# Nanobody mutations at the interface with a DUF6898 protein

The target is a DUF6898 domain-containing protein from Alphaproteobacteria.

Target sequence: MDKRSVIVEFHSVGSYVKVSAIDSESLVEVSIVGDPAAGEAALQRAAVRKLEYVLQQRKPAAPAARPRGGLVV

Starting nanobody, numbered sequentially along the chain: QVQLVESGGALVQPGGSLRLSCAASGFTVRSYLMRWYRQAPGKEREWVATIAAGGGNTAYEDSVKGRFTISRDDARNTVYLQMNSLKPEDTAVYYCAKMNSSTYYGPSSASWGQGTQVTVSS

Predicted complex (target, then binder):
């Protein structure tokens, strides 16, 4: 069952892993850096939650404007 | 069965143009995030362009912005890459990819075509 059209990618960065989550429709992309010992499921959930937060902050704009998603931290 | 068939690769002069096609079967291209990648000999496969599922949103790797355009023809179930102002560094095998949505079981996978060779003579 497709919960959300989200692409999740894992990339090794030295002793850490970078996890990217990309919304298939908007192409908004976020990433986190995590410890591989936390496990793929936990890291994936963290990346997807960050994406959901960013998507929620990205409000529809008038047709003449196209706001970019951003992190509010 | 998912199949992707790239075509249109050729030998071209610097500054030339080429349009690649990715004919898909076994799925509806509009429903998935689709990408082009390329791989030069001895190098890692690198992302080139993305077209979003459902809509027309696109994204490009910095070195190809303004020169390459990804598009989709829903009636032909085909993805295109229009390549203009070609440079020798664009020489590579170009691959079309269907990006599979993430599930419970780890990172998203992709389905790949066999690739089409683009050579830009120096």
């Amino acid at each position: 069952m497709d919960k959300r059209s989200v692409i999740v990618e894992f990339h090794s960065v030295g002793s850490y892993v970078k996890v990217s989550a990309i919304d298939s429709e908007s192409l908004v992309e976020v990433s986190i850096v995590g410890d591989p010992a936390a496990g793929e499921a936990a890291l994936q959930r963290a990346a997807v939650r960050k994406l959901e937060y960013v998507l929620q902050q990205r409000k529809p704009a008038a047709p003449a404007a196209r706001p970019r998603g951003g992190l509010v931290v | 069965q998912v199949q992707l068939v790239e075509s249109g690769g050729a030998l071209v002069q610097p500054g030339g143009s080429l349009r690649l096609s990715c004919a898909a079967s076994g799925f509806t291209v509009r429903s998935y995030l689709m990408r082009w990648y390329r791989q030069a000999p001895g190098k890692e496969r690198e992302w080139v362009a993305t077209i979003a599922a459902g809509g027309g949103n696109t994204a490009y790797e910095d070195s190809v912005k303004g020169r390459f355009t990804i598009s989709r023809d829903d009636a032909r179930n085909t993805v295109y890459l229009q390549m203009n102002s070609l440079k020798p560094e664009d020489t590579a095998v170009y691959y079309c990819a269907k990006m599979n949505s993430s599930t419970y079981y780890g990172p998203s996978s992709a389905s790949w075509g066999q690739g089409t060779q683009v050579t830009v003579s120096s």

All structures and binding outcomes here are computational predictions, and none has been measured.

## CDR3 and the target strand

The first mutant, with arginine in place of the binder's Met99, is predicted to be harmful relative to the starting design, which remains the reference. Met99 lies against Ile7 in a target strand, whereas the mutant cannot be placed reliably on the target. A charged group probably suits this nonpolar contact poorly.

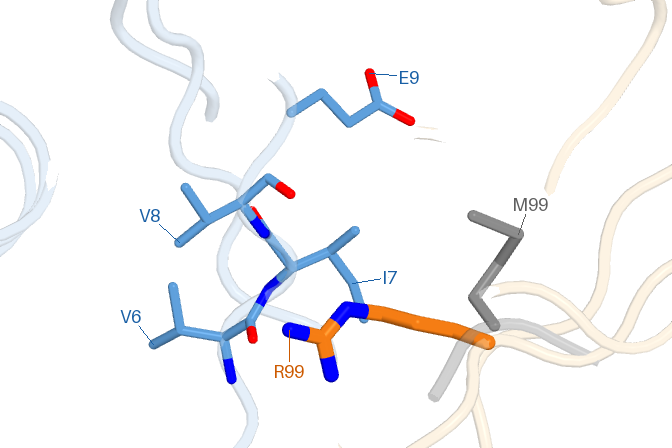
Arginine (orange) in place of Met99 (gray), overlaid on the reference pose, with target Val6, Ile7, Val8 and Glu9 in blue. In every panel, a dashed line is a polar contact in that particular model; a bond that most other predictions lack is treated as absent in the text.

Phenylalanine in place of Pro107 is predicted to be damaging. The proline rests on target Phe10, and without it the binding geometry becomes uncertain. Two aromatic rings can pack well together, but this site may need proline's compact shape or rigid backbone.

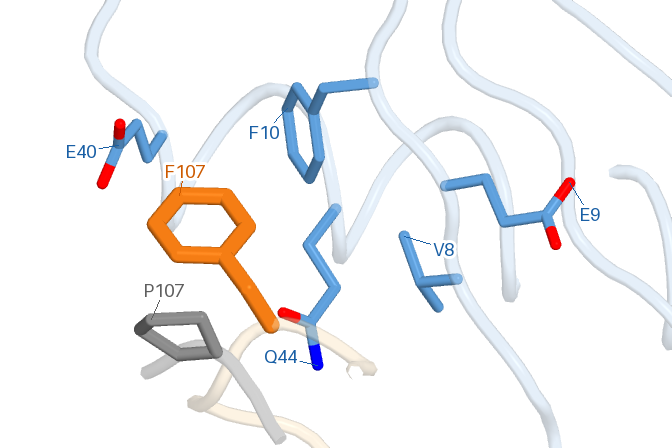
Phenylalanine in place of Pro107, with target Val8, Phe10, Glu40 and Gln44.

## CDR2 and the target loop

Histidine in place of Ala53 is predicted to be harmful. Ala53 nestles against target Ser24, and their backbones share a hydrogen bond. The mutant yields no dependable complex, perhaps because a ring is hard to fit where the main chains approach so closely.

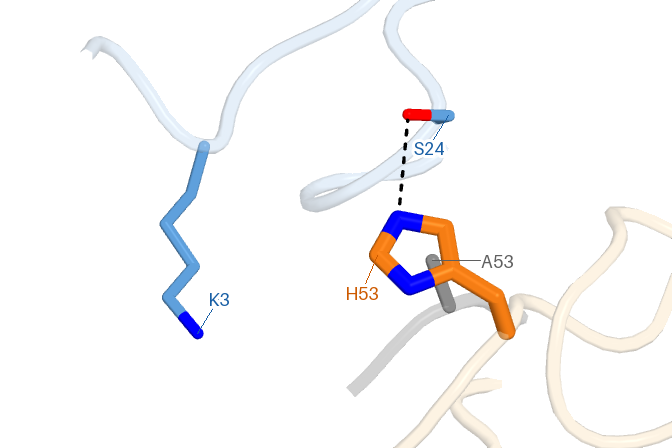
Histidine in place of Ala53, with target Lys3 and Ser24.

With tyrosine in place of Ala53, the prediction is again damaging. The model no longer settles on an orientation, so the fate of the bond to target Ser24 is unknown. Both mutations suggest that a small side chain fits best here.

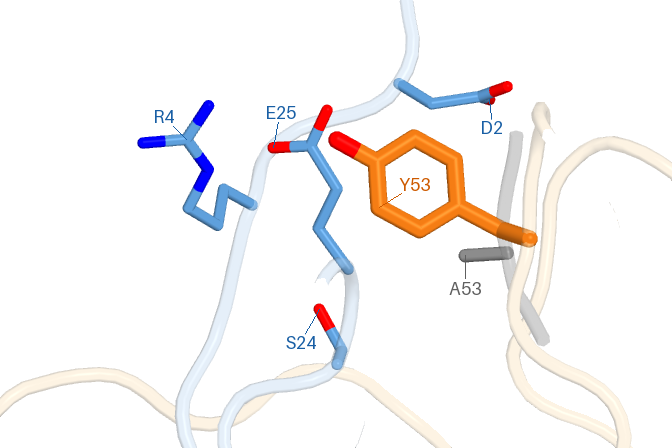
Tyrosine in place of Ala53, with target Asp2, Arg4, Ser24 and Glu25.

Valine in place of Ala52 is predicted to be harmful. The alanine contacts target Glu25 and Leu27, while the valine's contacts cannot be assigned with confidence. Although valine adds only two methyl groups, it branches next to the backbone and may crowd the target loop.

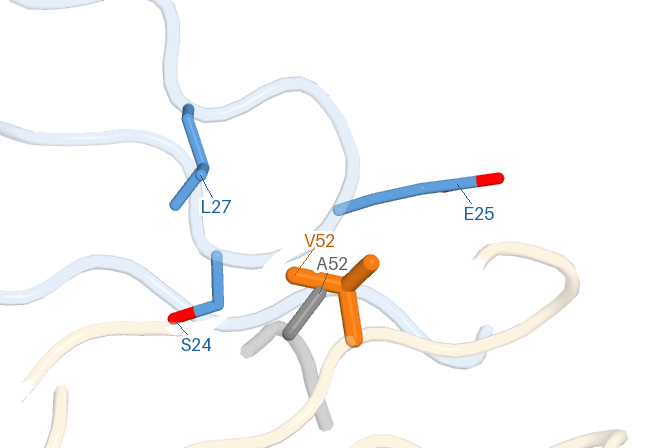
Valine in place of Ala52, with target Ser24, Glu25 and Leu27.

## Along the target's exposed backbone

Putting methionine in place of Ser108 is predicted to be damaging. This CDR3 serine touches target Ile7 and hydrogen-bonds to the backbone of target Val8 through both its main chain and its hydroxyl. Methionine is larger and lacks the hydroxyl, which could explain why the mutant has no well-defined binding mode.

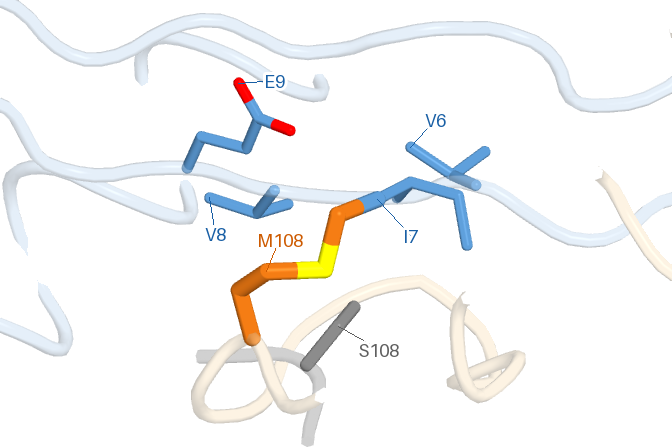
Methionine in place of Ser108, with target Val6, Ile7, Val8 and Glu9.

Arginine in place of Asn57, in CDR2, is predicted to be harmful. The asparagine donates a hydrogen bond to the backbone of target Glu25 and leans on Leu27. Arginine might seem a natural partner for a glutamate, but no reliable complex emerges. The backbone contact plausibly calls for a shorter donor.

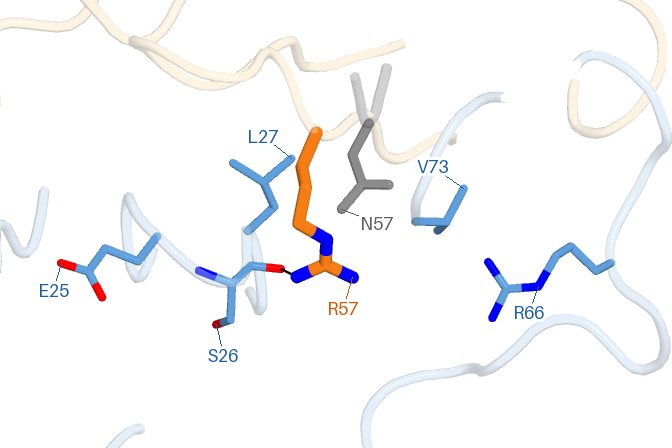
Arginine in place of Asn57, with target Glu25, Ser26, Leu27, Arg66 and Val73.

For isoleucine in place of Thr58, the predicted effect is damaging. Thr58 only grazes target Leu27, yet the mutation leaves the nanobody's placement uncertain. The contacts do not explain this result.

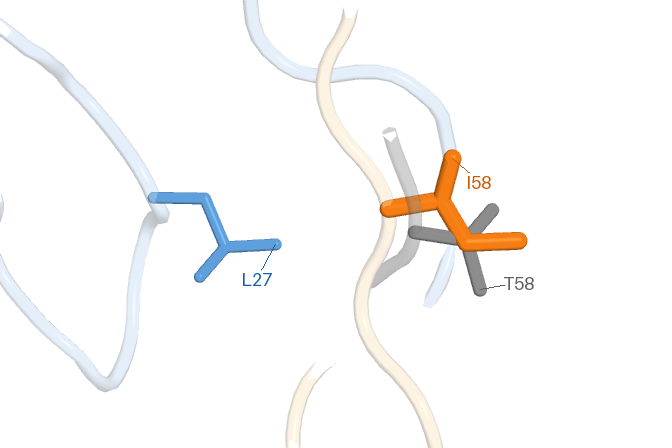
Isoleucine in place of Thr58, with target Leu27.

A double mutation, threonine in place of Leu33 and tyrosine in place of Asn57, is predicted to be harmful. In the reference, Leu33 of CDR1 covers target Ser24 and Leu27, while Asn57 bonds to the backbone of target Glu25. The mutant's geometry is unresolved. Reduced nonpolar packing or a lost hydrogen bond could contribute, but neither mutation can be singled out.

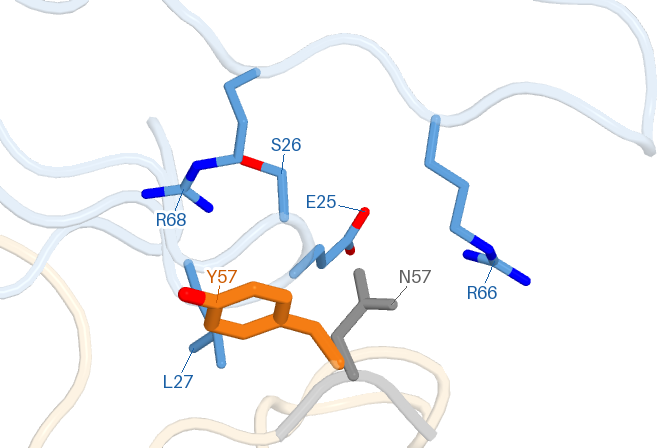
Tyrosine in place of Asn57, overlaid on the reference pose, with target Glu25, Ser26, Leu27, Arg66 and Arg68.

## The start of the strand and the neighboring loop

Proline in place of Ser101 is predicted to be helpful, and this mutant becomes the reference. The serine only brushes target Ser5, Val6 and Ile7. Proline sits more firmly against Ser5, and the binder's adjacent Ser102 gains a hydrogen bond to the backbone of target Val6. By restricting backbone rotation, proline may hold CDR3 in a shape that matches the strand.

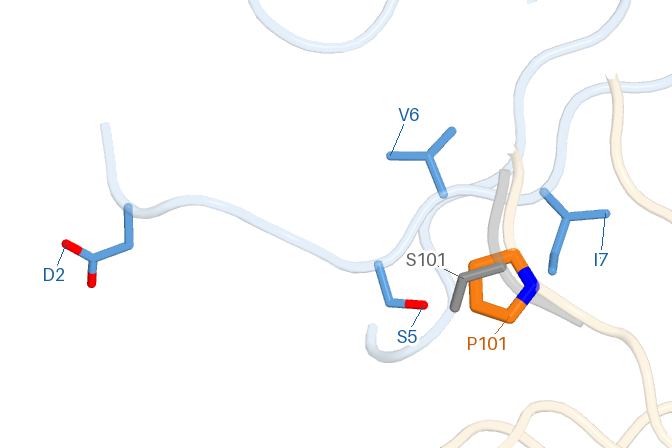
Proline in place of Ser101, with target Asp2, Ser5, Val6 and Ile7.

Tyrosine in place of Met99 is predicted to be severely damaging. Where methionine meets target Ile7, the mutant offers no trustworthy arrangement. Taken with the arginine result, this suggests that the site prefers a flexible, nonpolar side chain of moderate size.

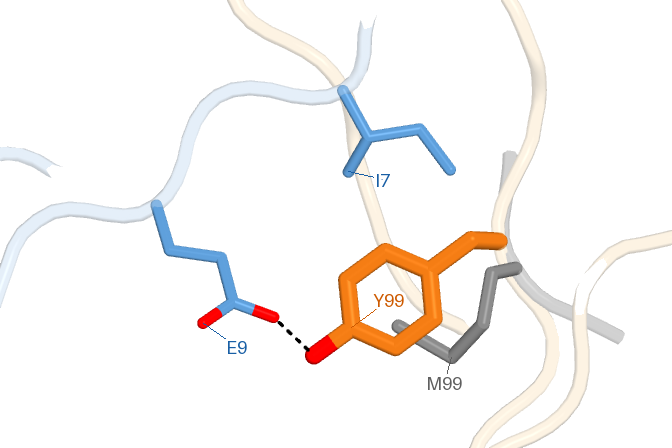
Tyrosine in place of Met99, with target Ile7 and Glu9.

Together, glycine in place of Ala52 and threonine in place of Ser109 are predicted to be advantageous, and both join Pro101 in the reference. Alanine's packing against target Glu25 and Leu27 gives way to glancing contacts with these residues and Ser24. Binder residue 109 has no persistent target contact in either form. The contacts therefore do not account for the gain, and neither mutation can take the credit alone.

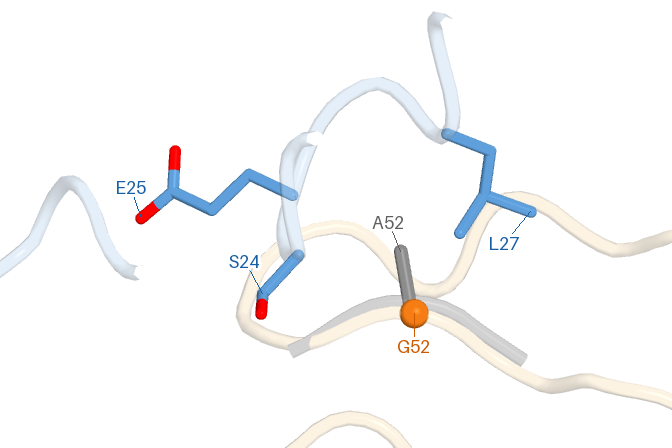
Glycine in place of Ala52, with target Ser24, Glu25 and Leu27.

## Between the target strand and helix

Phenylalanine in place of Ser102 is predicted to be helpful and is carried into the reference. Serine touches target Val8 and bonds to the backbone of Val6 through both its hydroxyl and its main chain. Phenylalanine keeps the main-chain bond and spreads across the target's Val6 and Val8 in the strand and Gln44 and Val48 in the helix. Burying this largely nonpolar patch probably outweighs the loss of the hydroxyl.

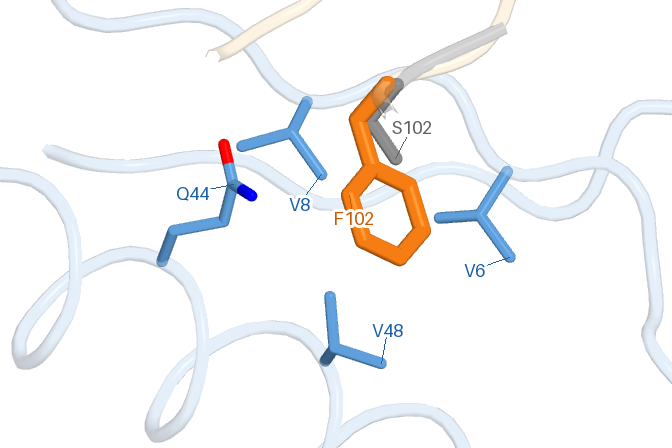
Phenylalanine in place of Ser102, with target Val6, Val8, Gln44 and Val48.

Isoleucine in place of Phe102 is predicted to be harmful. It retains the backbone bond and the contacts with target Val6, Val8 and Gln44, but falls short of Val48. Elsewhere, Pro101 gains contact with target Ile7, while Thr103 loses its backbone hydrogen bond to target Gln44 and Pro107 loses contact with target Val8. Hydrophobicity alone appears insufficient without the ring's reach.

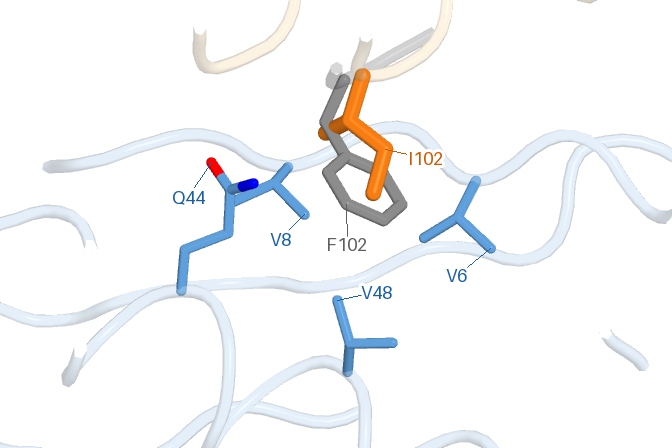
Isoleucine in place of Phe102, with target Val6, Val8, Gln44 and Val48.

With threonine in place of Phe102, the predicted effect is damaging. Threonine preserves the interactions with target Val6 and Val8 and hydrogen-bonds to Gln44, but it too misses Val48. The binder's Pro107 also loses its packing against target Val8 and Glu40. The new polar contact seems a poor exchange for broad aromatic coverage.

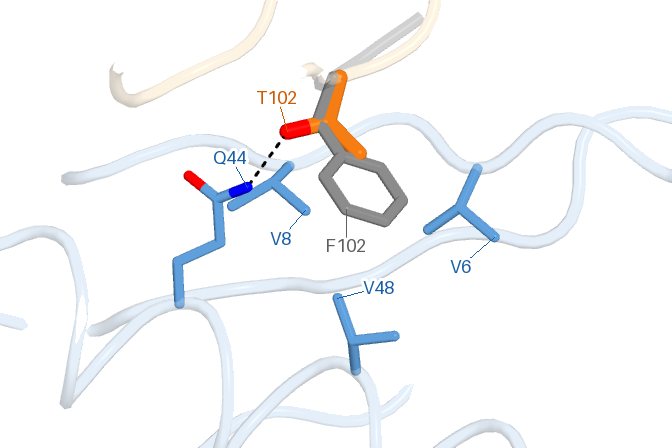
Threonine in place of Phe102, with target Val6, Val8, Gln44 and Val48.

Combining asparagine in place of Gly54 with phenylalanine in place of Pro107 is predicted to be very harmful. Gly54 has no lasting target contact, whereas Asn54 touches and hydrogen-bonds to target Glu25. However, Phe107 keeps only Phe10 of proline's target partners, losing Val8 and Glu40, and the nanobody shifts on the target. The earlier single mutant makes Phe107 a likely contributor, although the effect of Asn54 remains unknown.

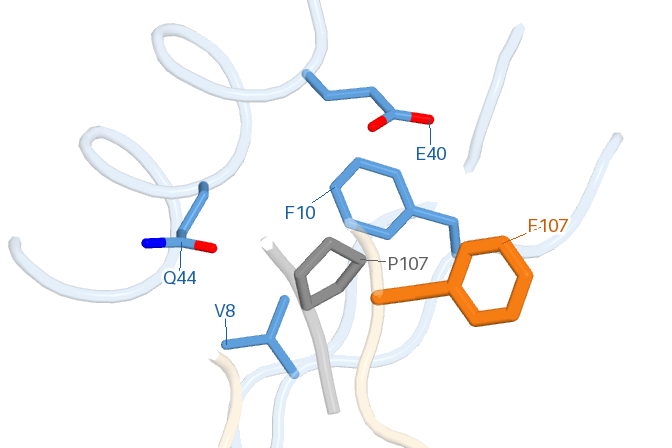
Phenylalanine in place of Pro107, with target Val8, Phe10, Glu40 and Gln44.

## The interface as a whole

The best design of the series carries Gly52, Pro101, Phe102 and Thr109, a combination predicted to be highly advantageous over the starting nanobody.

Final sequence: QVQLVESGGALVQPGGSLRLSCAASGFTVRSYLMRWYRQAPGKEREWVATIGAGGGNTAYEDSVKGRFTISRDDARNTVYLQMNSLKPEDTAVYYCAKMNPFTYYGPSTASWGQGTQVTVSS

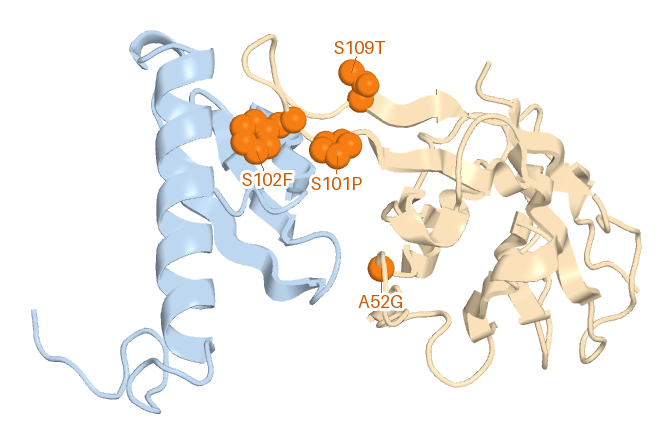
The final complex, with the target pale blue, the binder pale orange and the side chains that differ from the start as orange spheres.

The predictions favor a binder whose CDR3 pairs with the target strand, through backbone hydrogen bonds from binder positions 102 and 108 to target Val6 and Val8. Position 102 does best with an aromatic ring that reaches across to target Val48, and position 108 with a small hydroxyl side chain. Proline is preferred at 101 and 107, and flexible, nonpolar methionine at 99. The binder's Arg35 adds a modelled salt bridge to target Glu9, although no mutant tests its importance.

At the target loop from Ser24 to Leu27, the predictions favor small residues at binder positions 52 and 53, a short hydrogen-bond donor at 57 and threonine at 58, with the binder's Leu33 and Thr50 resting against target Leu27. They disfavor added bulk at 52, 53, 57, 107 and 108, arginine or tyrosine at 99, and smaller replacements for Phe102. Extra size appears most useful on the nonpolar patch between the target's strand and helix.